Biochemist: How does a small protein hold on to a helix whose valines, leucine and isoleucine lie among arginines and glutamines, with polar loops alongside? That is the problem posed by this site on a bacterial response regulator transcription factor.

The target sequence is: MIEGGLPARKRRQGERAAPEHGSLHPGSSRSRTTAAVEGPAPSVRVLLADPQTVVRQGLRRILATDQAIEIVGETGDGRSAVEMAERLQPDVVVMDVALPELNGIDATRWIVERTKRTKVLILTTVTDDMAVRRGLKAGASGYLLKAAEDLDLLKAVKAIARGASSFSPVVSQMLLRGYLGNKGGRSVEDDLALLTDREREVLRHIAEGKVNKEIAAELSISANTVETHRKRIMEKLDLHNTAALVRFAMRKRIVT

The starting binder, 63 residues long, is: SSKKMSKKEKLEKEFKKLVEKFLKKARKSIKKGKPTNSDRHQLEFLVKYFDDPEAKELLEKIQ

Predicted starting complex, target first:
């Protein structure tokens, strides 16, 4: 599915709400279209790691529909995935966990440890709670289920390349229930100073794993108001998705 | 529209060939009563993302 339980929200400035003079196209673009035969290079470089050849080729075809994405390599095993990630320095690795030679969770850990910029998006059929927790602890930026009805792979890959996270709804629910501990000691106190008292209350309930409806009931406000607070928290902290918000909330709980 | 096969058309042709080869192999495995989890997962993928009618037929035989 396209949006997990709580979709990543771009910053408010990233939304183009107002069309300008919409019919105005400088240069009539068609001459640029001809020059665009050489077009700008794809902006997101992707490595595919999936053990099933039909799936890998299908994913290639799906990703190739978007000019902003370039597939720089593919492999069927986890050891090769690590070696290729080091050599090719992709922006995103789309990683299945059930890889031979080195499972995708361990491959994720090595890639994250051995590269500075490569993000890992797990895309798999494996849904058990332990695999999800281990994949995220290994440093995956996203965890998507191949069977999810609302999966939007193109959107997820581009979001992860920009530093966001992406999760299927089942995975998001696991995160909201507080299955993830975060041991990173960042300057949480400085970030908390940006929040109002009500925003801090909302954040506390998120760390306890409550969903919007539960938070609304606890705070005696509407679910829409809770969603507004969540959006403001994410904007103030420059967080782009639910997983990042939950990780921040859990870090706060540990520190305080 | 194209005098030359585009990059997209090449990928589609290669994918169709691969799918045909896989489906033939999967049909044999199912007939022998020995489909693998990998066969099932690939059939499910083909149904979900490509609406492949033969993959759907074969999945029903596994269940």
């Amino acid at each position: 599915m396209i949006e997990g339980g709580l979709p990543a929200r771009k910053r408010r400035q990233g939304e183009r709400a107002a069309p300008e003079h919409g019919s105005l196209h400088p240069g009539s673009s068609r001459s640029r279209t001809t020059a665009a035969v050489e077009g700008p290079a794809p902006s997101v470089r992707v490595l595919l790691a999936d053990p099933q050849t039909v799936v890998r080729q299908g994913l290639r075809r799906i990703l190739a529909t978007d000019q902003a994405i370039e597939i720089v390599g593919e492999t069927g095993d986890g050891r090769s995935a690590v070696e290729m990630a080091e050599r090719l320095q992709p922006d995103v690795v789309v990683m299945d966990v059930a890889l031979p030679e080195l499972n995708g969770i361990d491959a994720t850990r090595w890639i994250v440890e051995r590269t500075k910029r490569t993000k890992v998006l797990i895309l798999t059929t494996v849904t058990d709670d332990m695999a999800v927790r281990r994949g995220l602890k290994a440093g995956a930026s996203g965890y998507l289920l191949k069977a999810a009805e609302d999966l939007d792979l193109l959107k997820a890959v581009k979001a992860i390349a920009r530093g966001a996270s992406s999760f299927s709804p089942v995975v998001s629910q696991m995160l909201l229930r507080g299955y993830l501990g975060n041991k990173g000691g960042r300057s949480v106190e400085d970030d908390l100073a940006l929040l109002t008292d009500r925003e801090r209350e909302v954040l506390r309930h998120i760390a306890e794993g409550k969903v919007n409806k539960e938070i609304a009931a606890e705070l005696s406000i509407s679910a829409n108001t809770v969603e507004t607070h969540r959006k403001r928290i994410m904007e103030k902290l420059d967080l782009h998705n639910t997983a990042a918000l939950v990780r921040f909330a859990m870090r706060k709980r540990i520190v305080t | 529209s194209s005098k030359k096969m585009s990059k997209k058309e090449k990928l589609e042709k290669e994918f169709k060939k691969l799918v045909e080869k896989f489906l033939k192999k999967a049909r044999k495995s199912i007939k022998k009563g020995k489909p693998t989890n990998s066969d099932r997962h690939q059939l499910e993928f083909l149904v979900k993302y490509f609406d492949d009618p033969e993959a759907k037929e074969l999945l029903e035989k596994i269940q």

Structural biologist: All structures and binding outcomes here are computed, not measured. Two binder helices meet the target helix around Val54, Gly58 and Arg61, and the second also reaches target loops at Gln52, Thr125 and Lys146 to Ala148. Each variant is compared with the working design, the best so far.

Biochemist: How does methionine in place of the binder's Leu46 alter recognition of the target?

Structural biologist: Predicted recognition worsens. Either side chain rests against target Val54 from the second helix, so the contacts don't explain the loss. Perhaps branched leucine fits better than flexible methionine. Leucine stays.

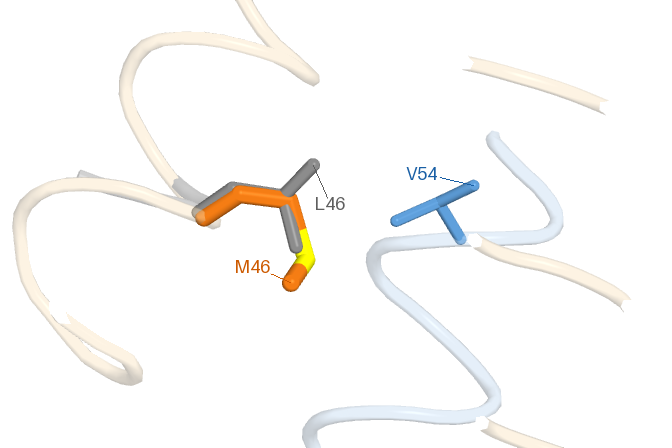
Methionine (orange) in place of binder Leu46 (gray), with target Val54 (blue). Throughout, dashed lines are the polar contacts of just the one model drawn; the text goes by what most predictions agree on, which may be fewer bonds.

Biochemist: Take tyrosine in place of Leu11, histidine in place of Phe45 and arginine in place of Lys48. Better, worse or a tie?

Structural biologist: Far worse, by prediction. In the working design, Leu11 meets target Arg60, Phe45 covers target Val55, Gly58 and Leu59, and Lys48 lies along target Lys146 and Ala147, hydrogen-bonding to the Ala148 backbone. The variant cannot be placed reliably and is dropped, with no single edit to blame.

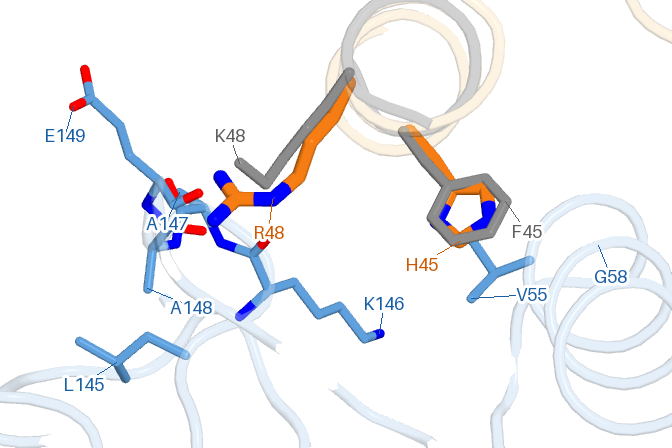
Arginine in place of Lys48 and histidine in place of Phe45, overlaid on the earlier pose, with target Val55, Gly58 and Leu145 to Glu149.

Biochemist: Should I expect a boost from methionine in place of Leu11, aspartate in place of Ser38 and valine in place of Lys48?

Structural biologist: No, expect about the same binding. Met11 keeps the contact with target Arg60 and adds Arg61 and Ala64. Asp38 hydrogen-bonds to target Gln52 as serine does, while the short Val48 only grazes the loop that lysine holds. Gains and losses may cancel, and the working design stands.

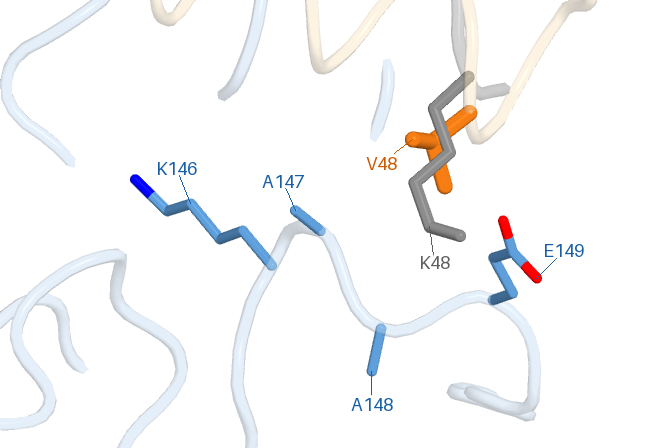
Valine in place of Lys48, with target Lys146 to Glu149.

Biochemist: Judge leucine in place of Tyr49: does binding drop?

Structural biologist: Yes, predicted binding drops steeply. From the second helix, tyrosine touches target Ile62 and Leu151 and hydrogen-bonds to the Lys146 backbone. With leucine, no dependable complex emerges, plausibly because it lacks both the ring's reach and the hydroxyl. Tyrosine remains.

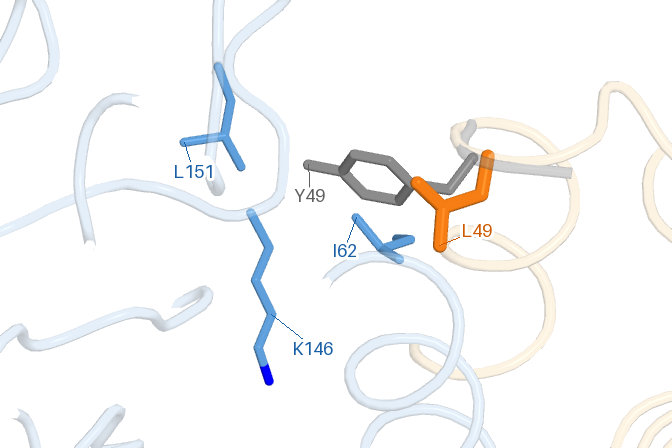
Leucine in place of Tyr49, overlaid on the earlier pose, with target Ile62, Lys146 and Leu151.

Biochemist: Would glutamine in place of Glu12, tryptophan in place of Phe15 and phenylalanine in place of Leu46 tighten or loosen the grip?

Structural biologist: Loosen it greatly, in the prediction. Glu12 forms a salt bridge with target Arg61, Phe15 lies over target Gln57, Gly58 and Arg61, and Leu46 meets target Val54. Removing a charge while enlarging two side chains may spoil that fit, but the variant's position is uncertain and the causes are inseparable. None is kept.

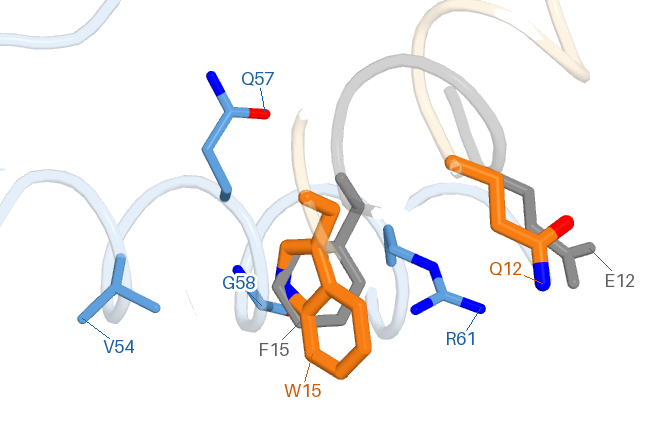
Tryptophan in place of Phe15 and glutamine in place of Glu12, with target Val54, Gln57, Gly58 and Arg61.

Biochemist: How does tyrosine in place of Phe15 alter recognition?

Structural biologist: Predicted recognition improves. This first-helix ring still covers target Gln57, Gly58 and Arg61, but now also touches Val54 and hydrogen-bonds to its backbone. Glycine leaves the target's main chain accessible, which probably suits a flat ring bearing a hydroxyl. Tyr15 joins the working design.

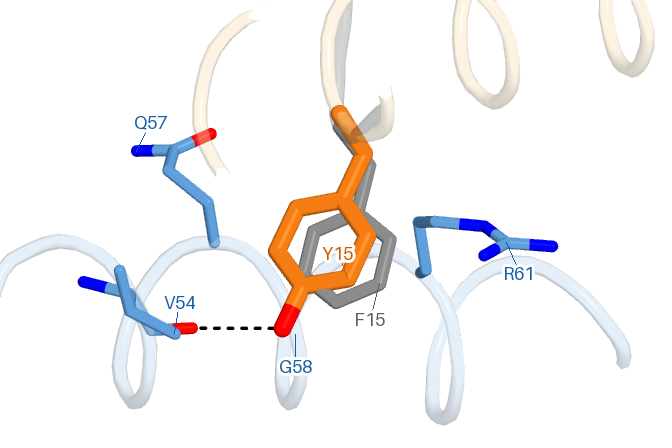
Tyrosine in place of Phe15, with target Val54, Gln57, Gly58 and Arg61.

Biochemist: Is lysine in place of Gln42 better, worse or a tie?

Structural biologist: Much worse, as modelled. Gln42, on the second helix, nestles against target Gln52 and Val54 and hydrogen-bonds to the Val54 backbone. The variant has no convincing bound arrangement. Lysine is charged and can only donate hydrogen bonds, so it probably cannot stand in for the amide. Glutamine stays.

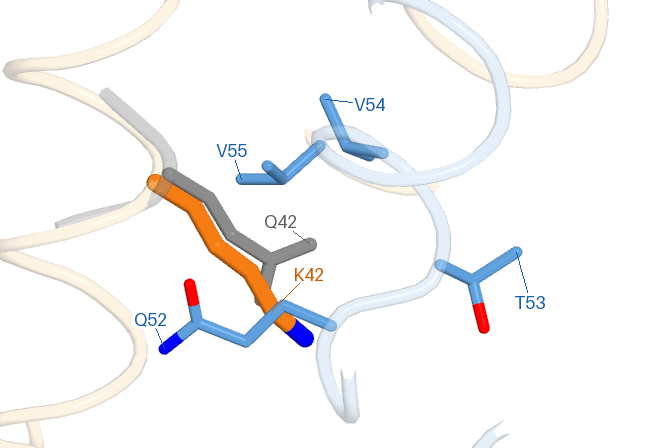
Lysine in place of Gln42, overlaid on the earlier pose, with target Gln52 to Val55.

Biochemist: Should I expect glutamine in place of His41 to boost binding?

Structural biologist: Yes, a boost is predicted. Histidine, on the second helix, only brushes target Gln52 and Thr125. Glutamine hydrogen-bonds to both and settles against Thr125, perhaps because a flexible amide reaches these loop residues more easily than a rigid ring. Gln41 is carried forward with Tyr15.

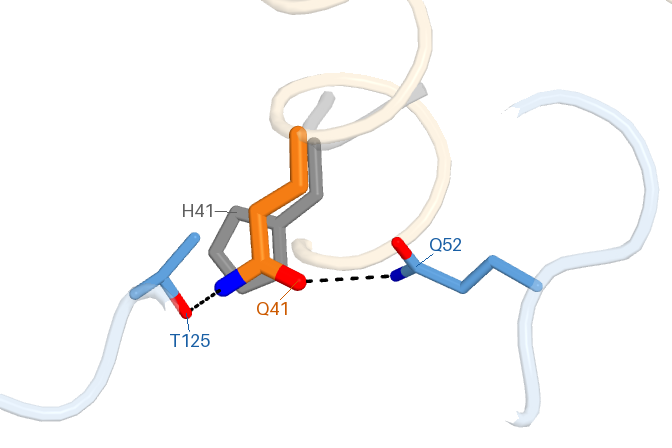
Glutamine in place of His41, with target Gln52 and Thr125.

Biochemist: Judge methionine in place of Phe22: does binding drop?

Structural biologist: Yes, computed binding falls sharply. Phe22 presses on target Val54 from the first helix, and with methionine the binder has no reliable placement. A broad, rigid ring may enclose that valine better than a thin chain can. Phenylalanine is retained.

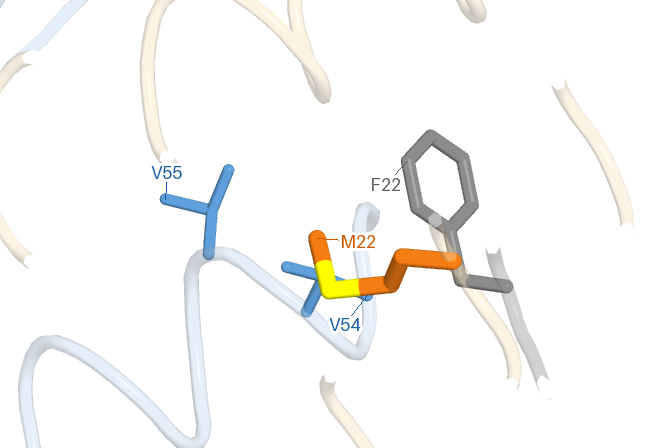
Methionine in place of Phe22, overlaid on the earlier pose, with target Val54 and Val55.

Biochemist: On the present working design, would methionine in place of Leu46 tighten or loosen the grip?

Structural biologist: Loosen it, the prediction says again. Methionine still meets target Val54, but binder Tyr15 loses both its contact and its hydrogen bond there, and binder Leu11 loses target Arg61. Leucine may help seat its neighbours, and it stays.

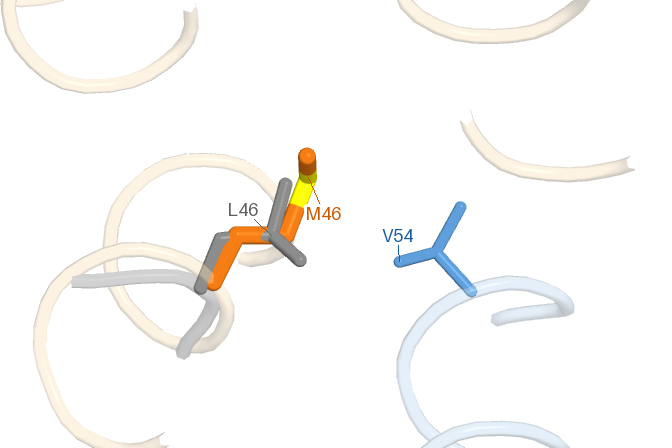
Methionine in place of Leu46, with target Val54.

Biochemist: What does serine in place of Phe45 do to recognition?

Structural biologist: Predicted recognition worsens greatly. From the second helix, phenylalanine covers a nonpolar patch of target Val55, Gly58 and Leu59. Small, polar serine presumably leaves it bare, though the variant yields no trustworthy complex to inspect. The edit is discarded.

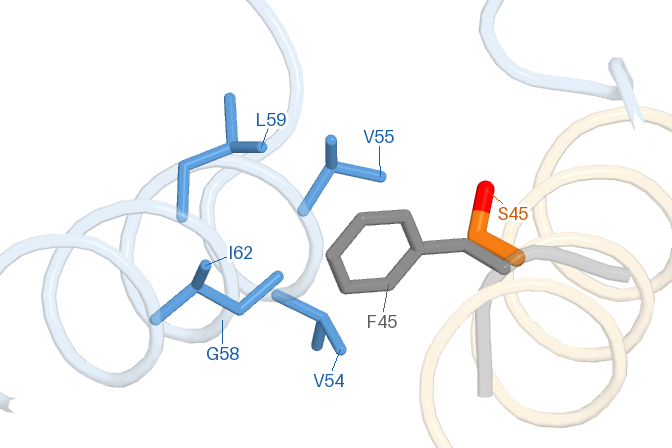
Serine in place of Phe45, with target Val54, Val55, Gly58, Leu59 and Ile62.

Biochemist: How would you tag valine in place of Lys8, isoleucine in place of Leu11 and isoleucine in place of Arg40: better, worse or tie?

Structural biologist: Better, by prediction. On the first helix, Val8 meets target Ala64, whereas lysine has no steady partner. Ile11 keeps target Arg61 but gives up Arg60, and the binder's unchanged Lys4 now touches target Gln67 and hydrogen-bonds to its backbone. Binder position 40 makes no lasting contact either way. Extending the interface along the first helix may help, but no edit can be credited alone. All three are kept.

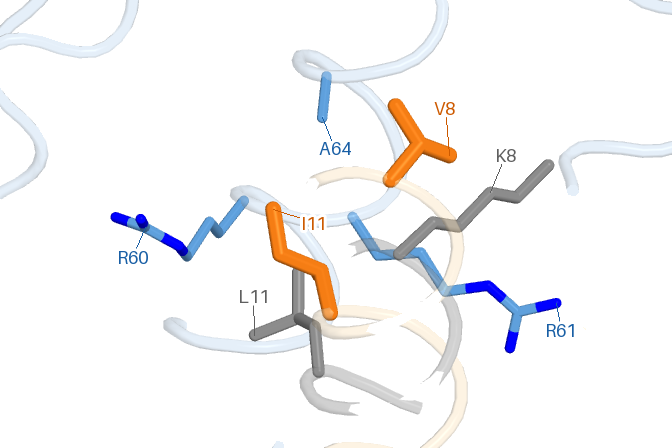
Isoleucine in place of Leu11 and valine in place of Lys8, with target Arg60, Arg61 and Ala64.

Biochemist: Should I expect a boost from leucine in place of Tyr15?

Structural biologist: No, expect a large decline. Tyrosine spans target Val54, Gln57, Gly58 and Arg61 and bonds to the backbone, while the leucine variant finds no clear position. Since phenylalanine serves here without a hydroxyl, losing the ring probably matters most. Tyr15 remains.

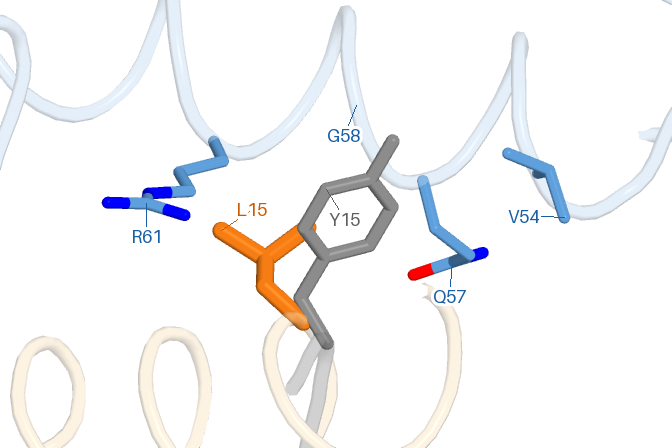
Leucine in place of Tyr15, overlaid on the earlier pose, with target Val54, Gln57, Gly58 and Arg61.

Biochemist: Judge isoleucine in place of Asn37: does binding drop?

Structural biologist: No, predicted binding holds roughly steady. Neither side chain engages the target consistently from this second-helix position. Binder Lys4 loses its hold on target Gln67, which suggests that contact contributes little. The edit is not adopted.

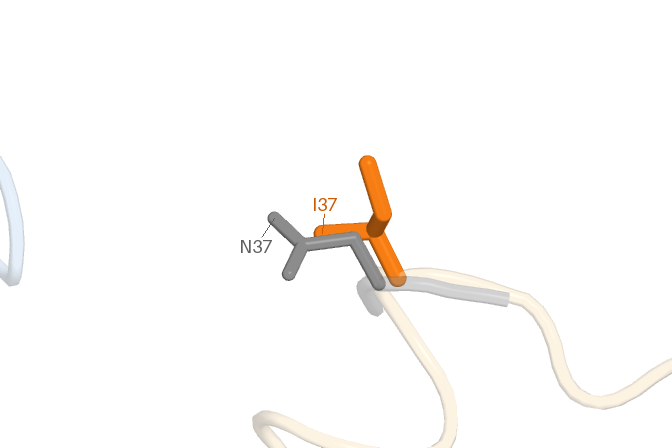
Isoleucine in place of Asn37, with no target residue near enough to draw.

Biochemist: Would tyrosine in place of Glu12, arginine in place of Gln41 and glutamate in place of Gln42 tighten or loosen the grip?

Structural biologist: Loosen it severely, as computed. Glu12 lies against target Arg61, Gln41 hydrogen-bonds to target Gln52 and Thr125, and Gln42 to the target's Val54 backbone. Replacing both amides with charged groups could disrupt those bonds, but the variant cannot be positioned with confidence, and the tyrosine may share the blame. The working design stands.

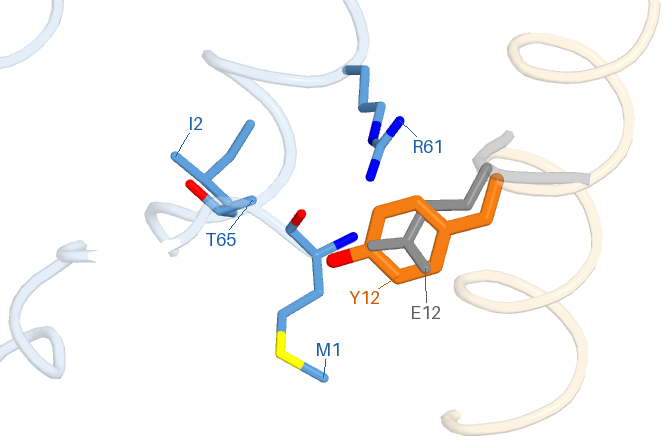
Tyrosine in place of Glu12, overlaid on the earlier pose, with target Met1, Ile2, Arg61 and Thr65.

Biochemist: How does alanine in place of Ile11 alter recognition?

Structural biologist: Predicted recognition worsens. Isoleucine reaches target Arg61, while alanine appears too short for any steady contact. Binder Phe50 also loses Arg61, and binder Lys4 loses target Gln67. Isoleucine stays.

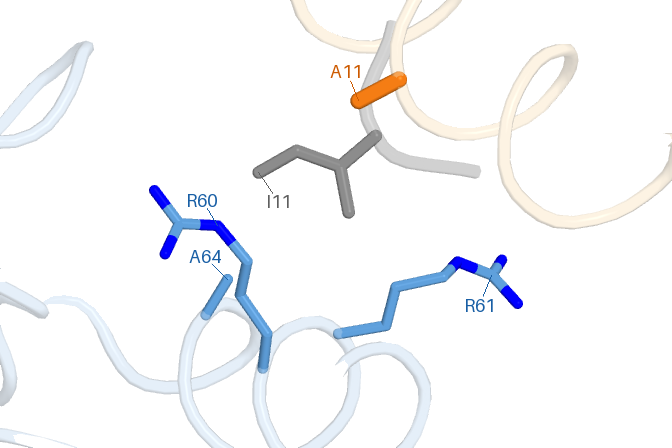
Alanine in place of Ile11, with target Arg60, Arg61 and Ala64.

Biochemist: Which design is best overall?

Structural biologist: The one carrying Val8, Ile11, Tyr15, Ile40 and Gln41. It is predicted to bind far better than the start, with a confidently modelled interface.

Its sequence is: SSKKMSKVEKIEKEYKKLVEKFLKKARKSIKKGKPTNSDIQQLEFLVKYFDDPEAKELLEKIQ

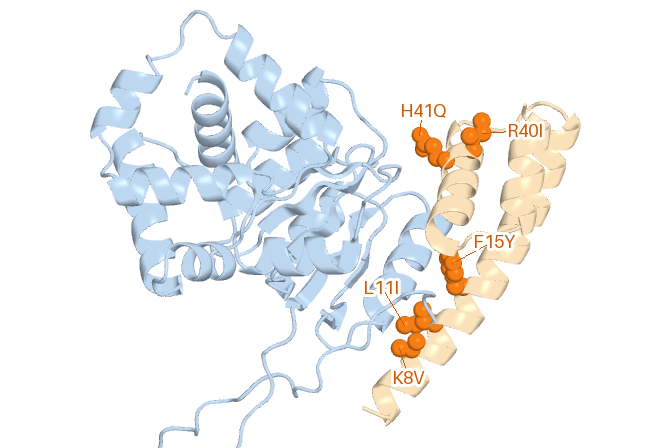
The whole final complex, with the target pale blue, the binder pale orange and side chains that differ from the start as orange spheres.

Biochemist: So what does this target want from a binder?

Structural biologist: The predictions favor aromatic rings around the target helix from Val54 to Ile62: the binder's Phe22 and Phe45, plus Tyr15 and Tyr49, which also hydrogen-bond to the target backbone. They favor glutamine at binder positions 41 and 42 for the polar edge, leucine over methionine at 46, and isoleucine over alanine at 11. Valine at 8 may help, though it is never tried alone, and the binder's Leu18 and Phe50 make contacts but go untested. The predictions argue against trading those four rings for smaller or nonaromatic side chains, and against lysine at 42.